Student: The target is dihydrodipicolinate reductase from Aliiroseovarius, possibly just one domain of it: MFHKLTGFFAATATLALMTGAAAAEDWSRIQTEEAFKGLAVGPVWHFSSGTQEAFEDGTLTGHVPGYGNFRGTWEWRDEMYCRKIDFYEVDKKGDDCLIIEAQGNEIRITRNLGKGKSYTARLQPKE

The starting antibody Fv is: VH: EVQLVESGGGLVQPGGSLRLSCAASGFTSGISVTHWVRQAPGKGLEWVAYISISKGKSSYADSVKGRFTISADTSKNTAYLQMNSLRAEDTAVYYCARYDLKDDFDAVLFYWGQGTLVTVSS VL: DIQMTQSPSSLSASVGDRVTITCRASQSISSAVAWYQQKPGKAPKLLIYSAFTLLSGVPSRFSGSGSGTDFTLTISSLQPEDFATYYCQQDYKLPRTFGQGTKVEIK

This is the structural model for those sequences.
């Protein structure tokens, strides 16, 4: 859940010293592969399900508690992050193209060509 | 509402057999995996085996491979650990742990039973 | 197999103390570490997964950190209900392996 809020005095005035409403809840769609790489390639993505990571060479990895690691490939297609994944230890596969949106150091993905559910991750830069 | 109940533990002589059950008492959905973890008296935790219920794919710790078999019955929402050729070192509390994943972006539902004691003694 | 080496094996602390427990993996396991709490006669309880993600309902005084080989569980202000044994576990490869445990006792 990617949200921004602040406040100070009472009703609306408590909100006057807050960060601008334009910064709160606003998600910017990532429309190009270059923008996606600049934002999301490199850091570890922390979803509620576990961790994921995309690499410059079009590969990806991830981990889910109890299920173990998965691997896959991605490509940027039709302004979306399109991926195929396979778990090493269980028979679970997944292919999908996802709309990617950004807000600060967070991303939101929306499944099924942007028509499905949305999930958020915090981006953790590698040291 | 979902509970895991292990059963089937008890006292058995070396070389004997037991079958442990791990039954879920509520509905779970999505793809699930069950792990068995054991703890000998006064000792730490040791992973024993797992099964992916959706496919029946399984794996075992070397200490039990060839002697233990994990299986599942989806119609009863139950996993089983068949333990053959039991040894004194198999004496432990056996826990089942179940993970339910609907989506690789969504939170994993995690359940851990209260354990069933297996004592292997002459 | 990936060995998980946990330190210390026991410690004594007072209510309100900051407690730190470390765990070292014998090879890089990225962030695939879970932390469990276990009280005598009870099943282990998952606190943290993916090195620092708190399971829903776990108090915010618990935190985890680390990646690669070195991981830490921290209790920022120890409470009476936190006296227990804590285990780290790698969830990176089969067989899953646990640290030997750290017993946290009241001083």
């Amino acid at each position: 859940m990617f949200h921004k809020l602040t406040g100070f005095f009472a009703a609306t005035a408590t909100l006057a010293l807050m960060t601008g409403a334009a910064a709160a809840e606003d998600w910017s769609r990532i429309q190009t592969e270059e923008a996606f790489k600049g934002l999301a390639v490199g850091p570890v993505w922390h979803f509620s399900s576990g961790t994921q990571e995309a690499f410059e060479d079009g590969t990806l990895t991830g981990h889910v508690p109890g299920y173990g690691n998965f691997r896959g490939t991605w490509e940027w297609r039709d302004e979306m992050y399109c991926r195929k994944i396979d778990f090493y230890e269980v028979d679970k596969k997944g292919d999908d193209c996802l709309i990617i949106e950004a807000q600060g150091n967070e991303i939101r993905i929306t499944r099924n060509l942007g028509k499905g559910k949305s999930y958020t991750a915090r981006l953790q830069p590698k040291e | 509402e979902v509970q895991l109940v292990e059963s089937g533990g008890g006292l058995v002589q070396p070389g004997g057999s037991l079958r442990l059950s791990c039954a879920a008492s509520g509905f779970t959905s999505g793809i699930s995996v069950t792990h068995w973890v054991r703890q000998a008296p006064g000792k730490g935790l040791e992973w024993v085996a797992y099964i992916s219920i959706s496919k029946g794919k399984s794996s075992y710790a070397d200490s039990v491979k060839g002697r233990f078999t994990i299986s599942a019955d989806t119609s009863k929402n139950t996993a089983y650990l068949q333990m053959n050729s039991l040894r004194a070192e198999d004496t432990a509390v056996y826990y089942c742990a179940r993970y339910d994943l609907k989506d690789d972006f969504d939170a994993v539902l995690f359940y851990w039973g209260q354990g069933t004691l297996v004592t292997v003694s002459s | 197999d990936i060995q998980m080496t946990q330190s210390p094996s026991s410690l004594s602390a007072s209510v309100g103390d900051r407690v730190t427990i470390t765990c070292r993996a014998s090879q890089s396991i990225s962030s695939a570490v879970a932390w469990y709490q276990q009280k005598p006669g009870k099943a282990p309880k998952l606190l943290i997964y993916s090195a620092f993600t708190l399971l829903s309902g776990v108090p915010s005084r618990f935190s985890g950190s680390g990646s690669g080989t070195d991981f830490t569980l921290t209790i920022s202000s120890l409470q009476p209900e936190d006296f227990a044994t804590y285990y780290c576990q790698q969830d990176y490869k089969l067989p899953r392996t646990f640290g030997q445990g750290t017993k946290v006792e009241i001083k």

Where do they meet?

Tutor: The site spans target strands and loops, including H63 to N69, F87 to K92, and a basic patch of R83, R111 and K117. Binder residues carry VH or VL, target residues have no prefix, and numbering is sequential along each chain. All structures and effects on binding here are computed predictions, not measurements. Each step makes swaps in the template, the best design so far.

Student: What comes of VH D106A with VL S31Y?

Tutor: The pair is predicted to be advantageous and becomes the template. VH A106 gives up a salt bridge to K117 but stays against Y119. VL S31 has no steady contact, whereas the tyrosine reaches V44, H46 and T51 and hydrogen-bonds to Q124. That added surface may outweigh the lost bridge, though neither swap is tested alone.

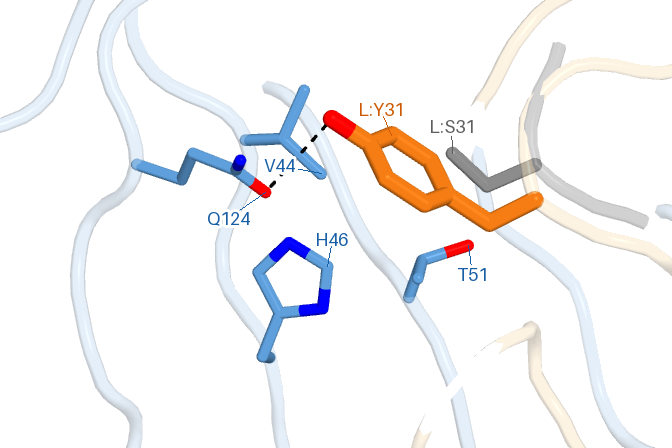
VL S31Y, with the old side chain gray, the new one orange, and target V44, H46, T51 and Q124 blue. The close-ups each come from a single predicted structure, whose polar contacts are dashed; the discussion ignores those that don't recur across predictions.

Student: And VH S52L, VH K57N and VL F52H?

Tutor: This step ranks lower. VH L52 still meets V90, but VH N57 loses the lysine's hold on E89 and the Y88 backbone, perhaps for lack of reach. VL H52 trades contact with H46 for a hydrogen bond to Q124.

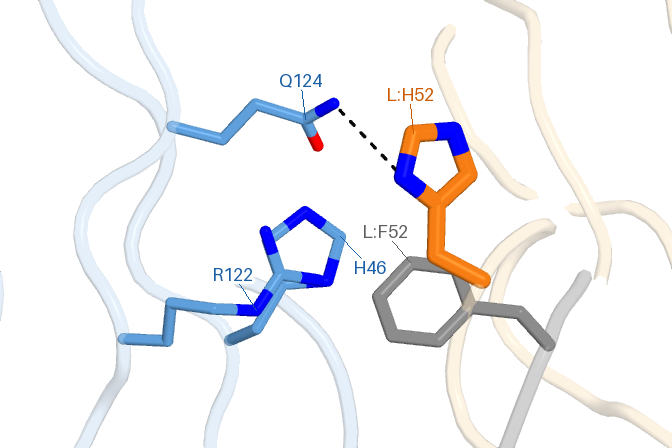
VL F52H beside target H46, R122 and Q124.

Student: How about VH D103I with VL L94D?

Tutor: They are computed to be unfavorable. VH I103 can keep neither the salt bridge to R111 nor the hydrogen bond to Y119. VL D94 loses the leucine's contact with E89, plausibly because the acids repel, and the binder shifts position.

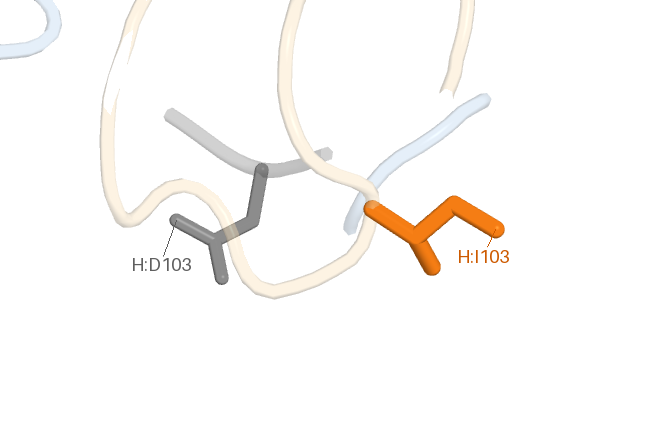
VH D103I, with the old binder laid onto the new pose and no target residue near enough to draw.

Student: What about VH S52P and VL R96K?

Tutor: That scores below the template. VH P52 stays against V90, but the VL R96 salt bridge to E89 disappears, and the lysine only grazes G68. VL D91 also loses a hydrogen bond to H63. Positive charge alone may not replace arginine's reach and shape.

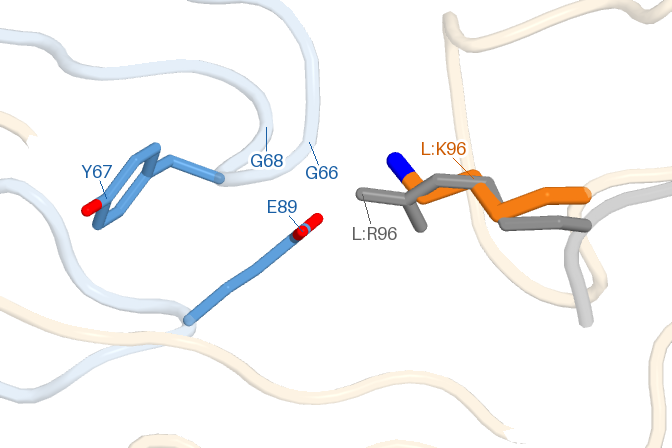
VL R96K near target G66, Y67, G68 and E89.

Student: How do VH L101I and VL Y31R fare?

Tutor: They rank far lower. VH I101 retains V64 and Y67 but loses K92. VL R31 merely brushes V44 and H46, dropping the tyrosine's contacts with T51 and Q124. A flexible, charged chain seems a poor substitute for a ring there.

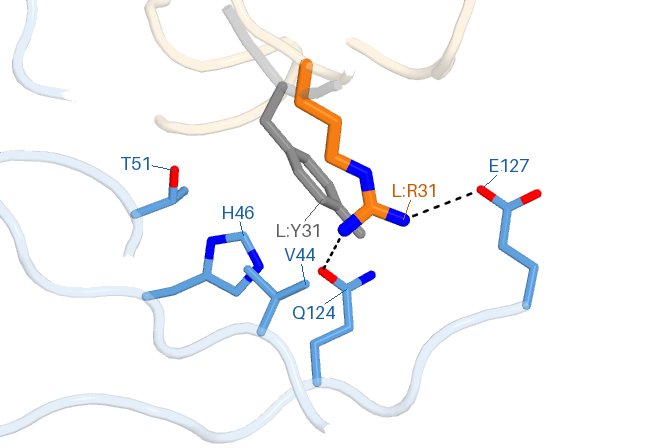
VL Y31R with target V44, H46, T51 and Q124.

Student: Take VH V33L, VH F105I and VL D91Y.

Tutor: These are predicted to be very damaging. No reliable complex emerges, so only the old contacts are known. VH V33 touches Y67, and VH F105 nestles among residues including F47, R111 and Y119. VL D91 hydrogen-bonds to H63 and the G66 backbone, where tyrosine may be too bulky.

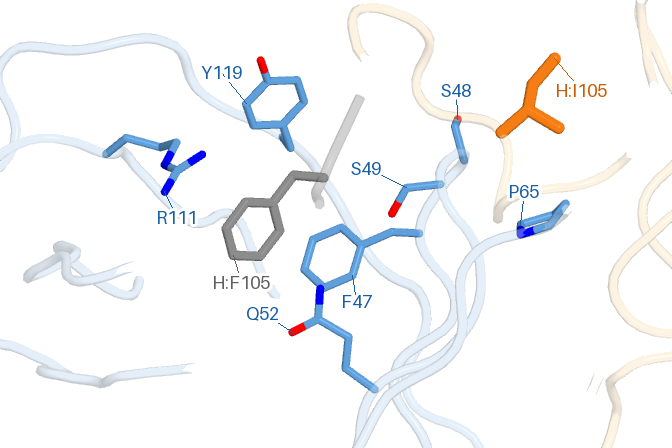
VH F105I laid onto the earlier pose, near target F47, Q52, R111 and Y119.

Student: And VH I31V, VH L101G and VL A32L?

Tutor: The variant scores far below the template and cannot be placed with confidence. In the template, VH I31 and VH L101 both lie against Y67 and K92, and VL A32 meets H63. Glycine could loosen CDR-H3, or leucine could crowd H63, but the effects are inseparable.

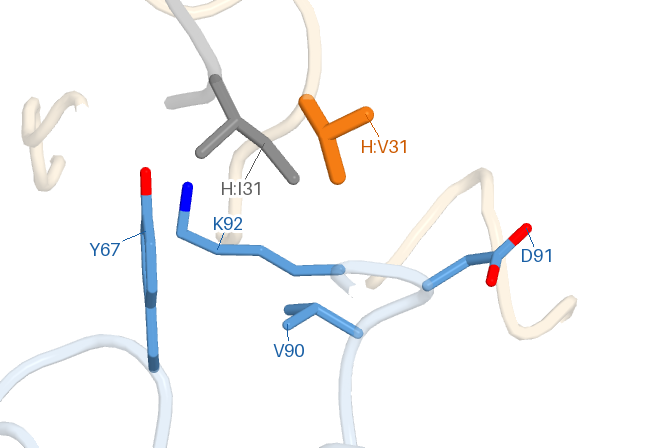
VH I31V near target Y67, V90, D91 and K92.

Student: What of VH A107L, VL D91V and VL R96L?

Tutor: They are predicted to diminish binding sharply, leaving the pose uncertain. VH A107 only skims S48 and S49. The VL swaps remove the polar groups that engage H63, G66 and E89, which hydrocarbon side chains are unlikely to replace.

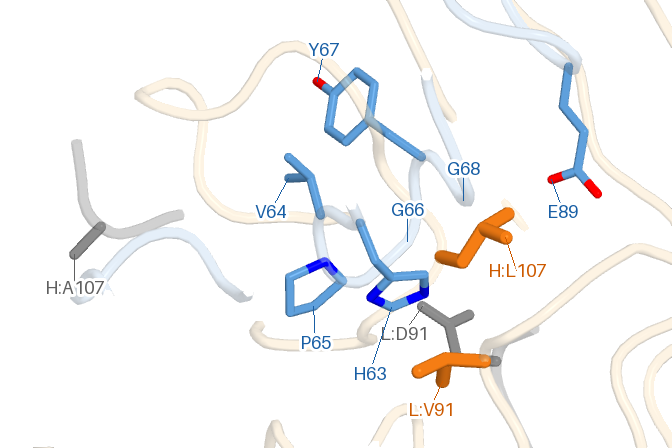
VL D91V and VH A107L laid onto the earlier pose, with target H63, P65, G66 and E89.

Student: Suppose the swaps are VH A106N and VL R96N.

Tutor: That step ranks lower. VH N106 adds a hydrogen bond to Y119, but VL N96 has no lasting contact in place of the E89 salt bridge. The pose moves, and VH Y50 and VH K57 also let go of E89, suggesting that these contacts support one another.

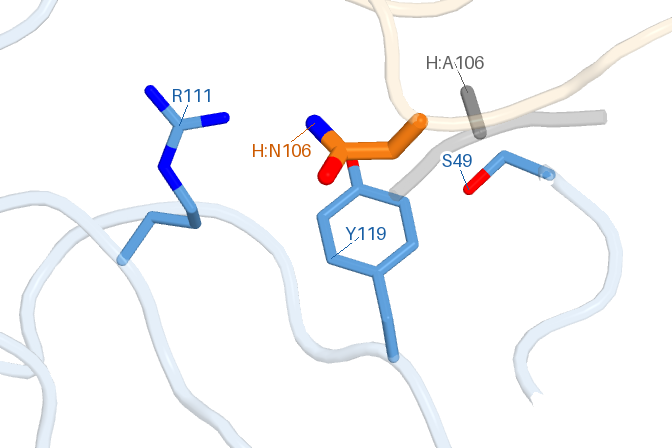
VH A106N beside target S49, R111 and Y119.

Student: What happens with VL S50G and VL Y92V?

Tutor: They are computed to be strongly unfavorable, with no dependable placement. VL S50 lightly touches G50 and P65, while VL Y92 rests on N69 and makes a backbone hydrogen bond to it. These modest contacts do not readily explain so large a drop.

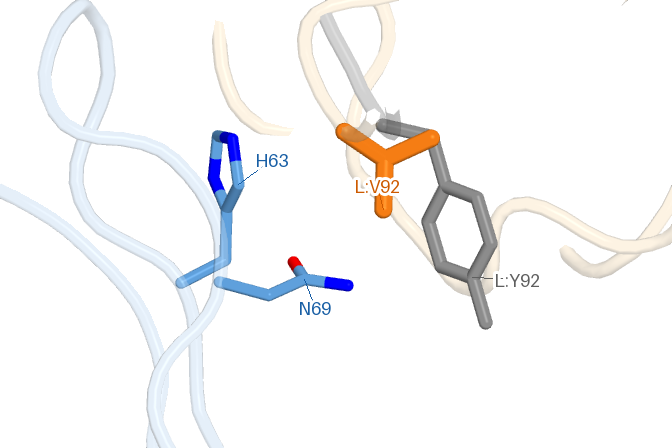
VL Y92V beside target H63 and N69.

Student: And VL Y31P with VL Y49S?

Tutor: This pair ranks much lower. Of the tyrosine's partners, VL P31 keeps only T51. In the framework, VL S49 still meets P65 but loses the hydrogen bond to the S48 backbone. Both replacements appear too short, and new contacts from VH K55 do not compensate.

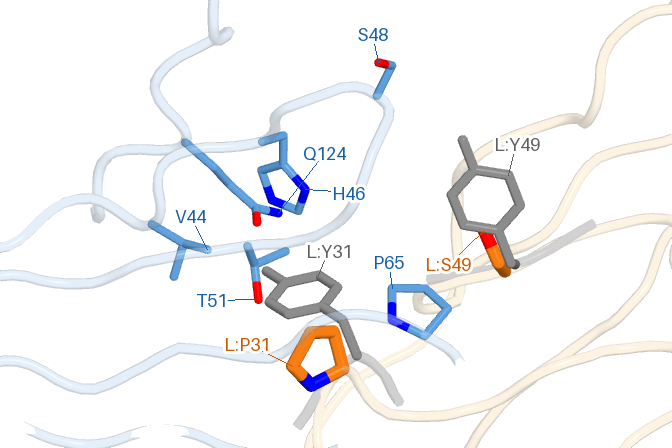
VL Y31P and VL Y49S with target V44, S48, T51 and P65.

Student: How about VH I31V, VL Y31S and VL R96L?

Tutor: Together they are predicted to be highly damaging, and the new contacts cannot be trusted. The swaps trim a side chain beside Y67 and K92, remove the ring over V44 and H46, and erase the charge paired with E89. Any of these could contribute.

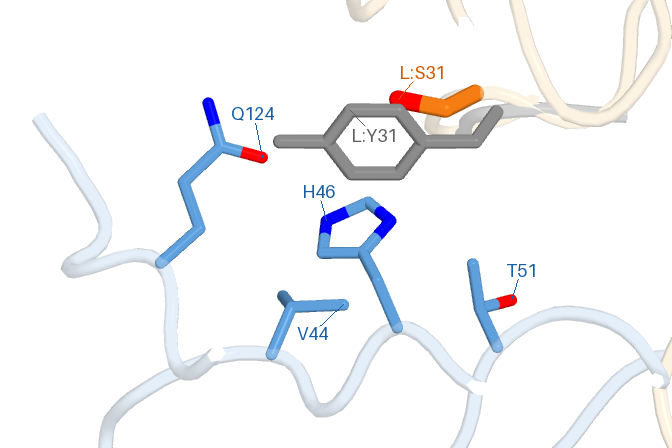
VL Y31S laid onto the earlier pose, near target V44, H46, T51 and Q124.

Student: What of VH I31D with VH F105L?

Tutor: They are predicted to boost binding, and both enter the template. VH D31 keeps the isoleucine's contacts, adding a hydrogen bond to Y67 and a salt bridge to K92. VH L105 stays on Y119 but leaves the ring's other partners for F70, I85 and F87, with a backbone hydrogen bond to S49. The charge pairing and nonpolar fit may outweigh the bonds VH D103 loses to R111 and Y119.

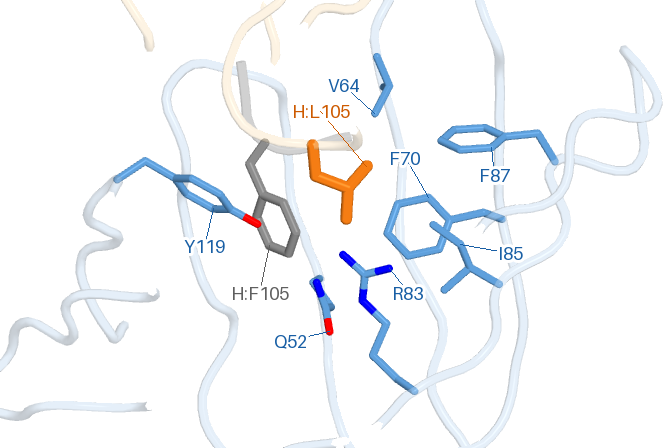
VH F105L among target F70, I85, F87 and Y119.

Student: Take VH K55S, VH A107E and VH V108L.

Tutor: This set scores above the template and replaces it. VH S55 remains against target D91 and gains a hydrogen bond to the V90 backbone. VH E107 forms a salt bridge with K117, where alanine hardly engages the target. VH L108 adds P65 to the valine's S49 and V64. Each gains something, so none takes sole credit.

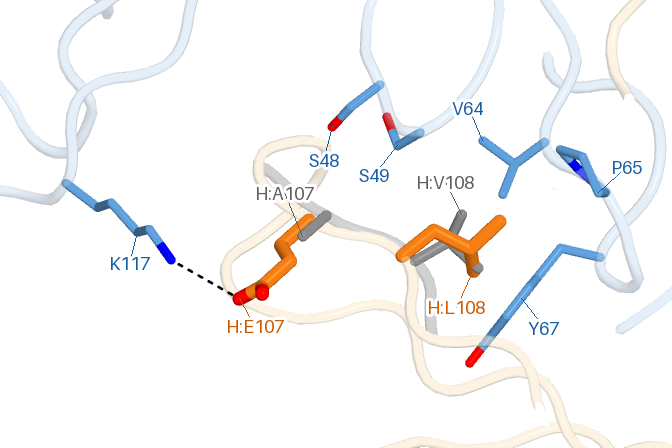
VH V108L and VH A107E with target S49, V64, P65 and K117.

Student: How do VH L101F and VH A106I fare?

Tutor: They rank lower. VH F101 gains S49 but loses F87 and a backbone hydrogen bond to Y67. VH I106 exchanges K117 for R111 and a backbone bond to S48. VH D104 switches a salt bridge from R83 to K92, so the extra bulk seems to rearrange CDR-H3.

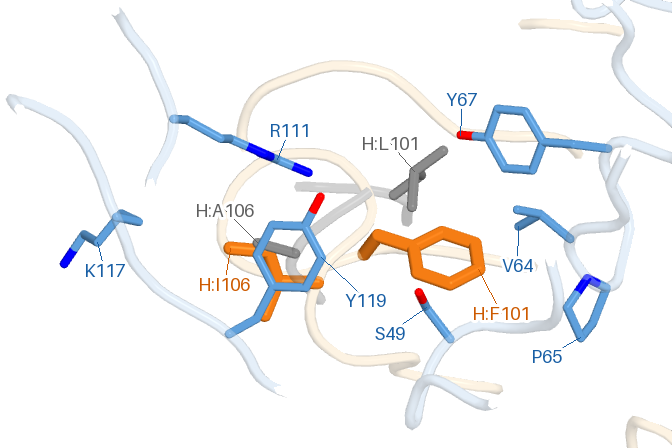
VH L101F and VH A106I near target S49, V64, Y67, R111 and Y119.

Student: And VH S55W, VH L101W and VL D91T?

Tutor: These score far below the template, without a credible pose. The tryptophans may overfill the spaces where VH S55 meets V90 and VH L101 meets V64, Y67 and F87. VL T91 may fail to reproduce the aspartate's bonds to H63 and G66.

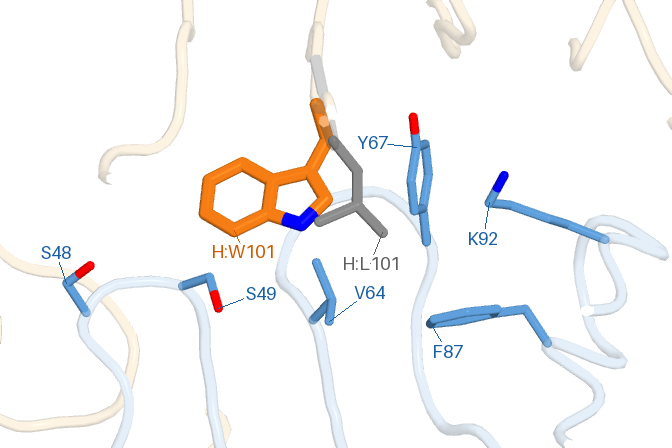
VH L101W near target V64, Y67, F87 and K92.

Student: Which design is best overall?

Tutor: The one carrying VL S31Y with VH I31D, VH K55S, VH F105L, VH D106A, VH A107E and VH V108L. It ranks far above the start, with a confidently predicted interface: VH: EVQLVESGGGLVQPGGSLRLSCAASGFTSGDSVTHWVRQAPGKGLEWVAYISISSGKSSYADSVKGRFTISADTSKNTAYLQMNSLRAEDTAVYYCARYDLKDDLAELLFYWGQGTLVTVSS VL: DIQMTQSPSSLSASVGDRVTITCRASQSISYAVAWYQQKPGKAPKLLIYSAFTLLSGVPSRFSGSGSGTDFTLTISSLQPEDFATYYCQQDYKLPRTFGQGTKVEIK

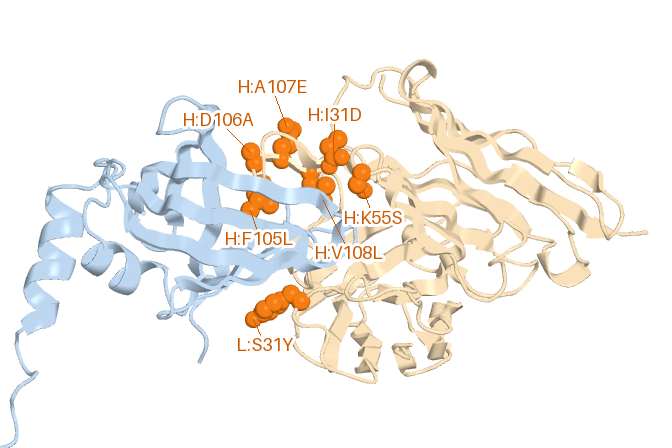
The whole final complex, with the target pale blue, the binder pale orange, and side chains that differ from the start as orange spheres.

Student: So what does this target want from a binder?

Tutor: The predictions favor a nonpolar center of moderate bulk: leucines at VH 101, VH 105 and VH 108 cover V64, P65, Y67, F70 and F87, beside VH Y99. Around it they favor matched charges, with VH D31 facing K92, VH D103, VH D104 and VH E107 facing the basic patch, VH K57 facing target D91, and VL R96 facing E89. They also favor VL D91 bonding to H63 and G66, tyrosines at VL 31, VL 49 and VL 92, and small residues at VH 55 and VH 106.

Because the swaps come in groups, each preference is an inference. Still, every variant replacing VL D91, VL R96, VL Y31 or VH L101 ranks lower. The predictions therefore argue against disturbing those positions, shortening the contacting tyrosines, or placing an acid beside E89.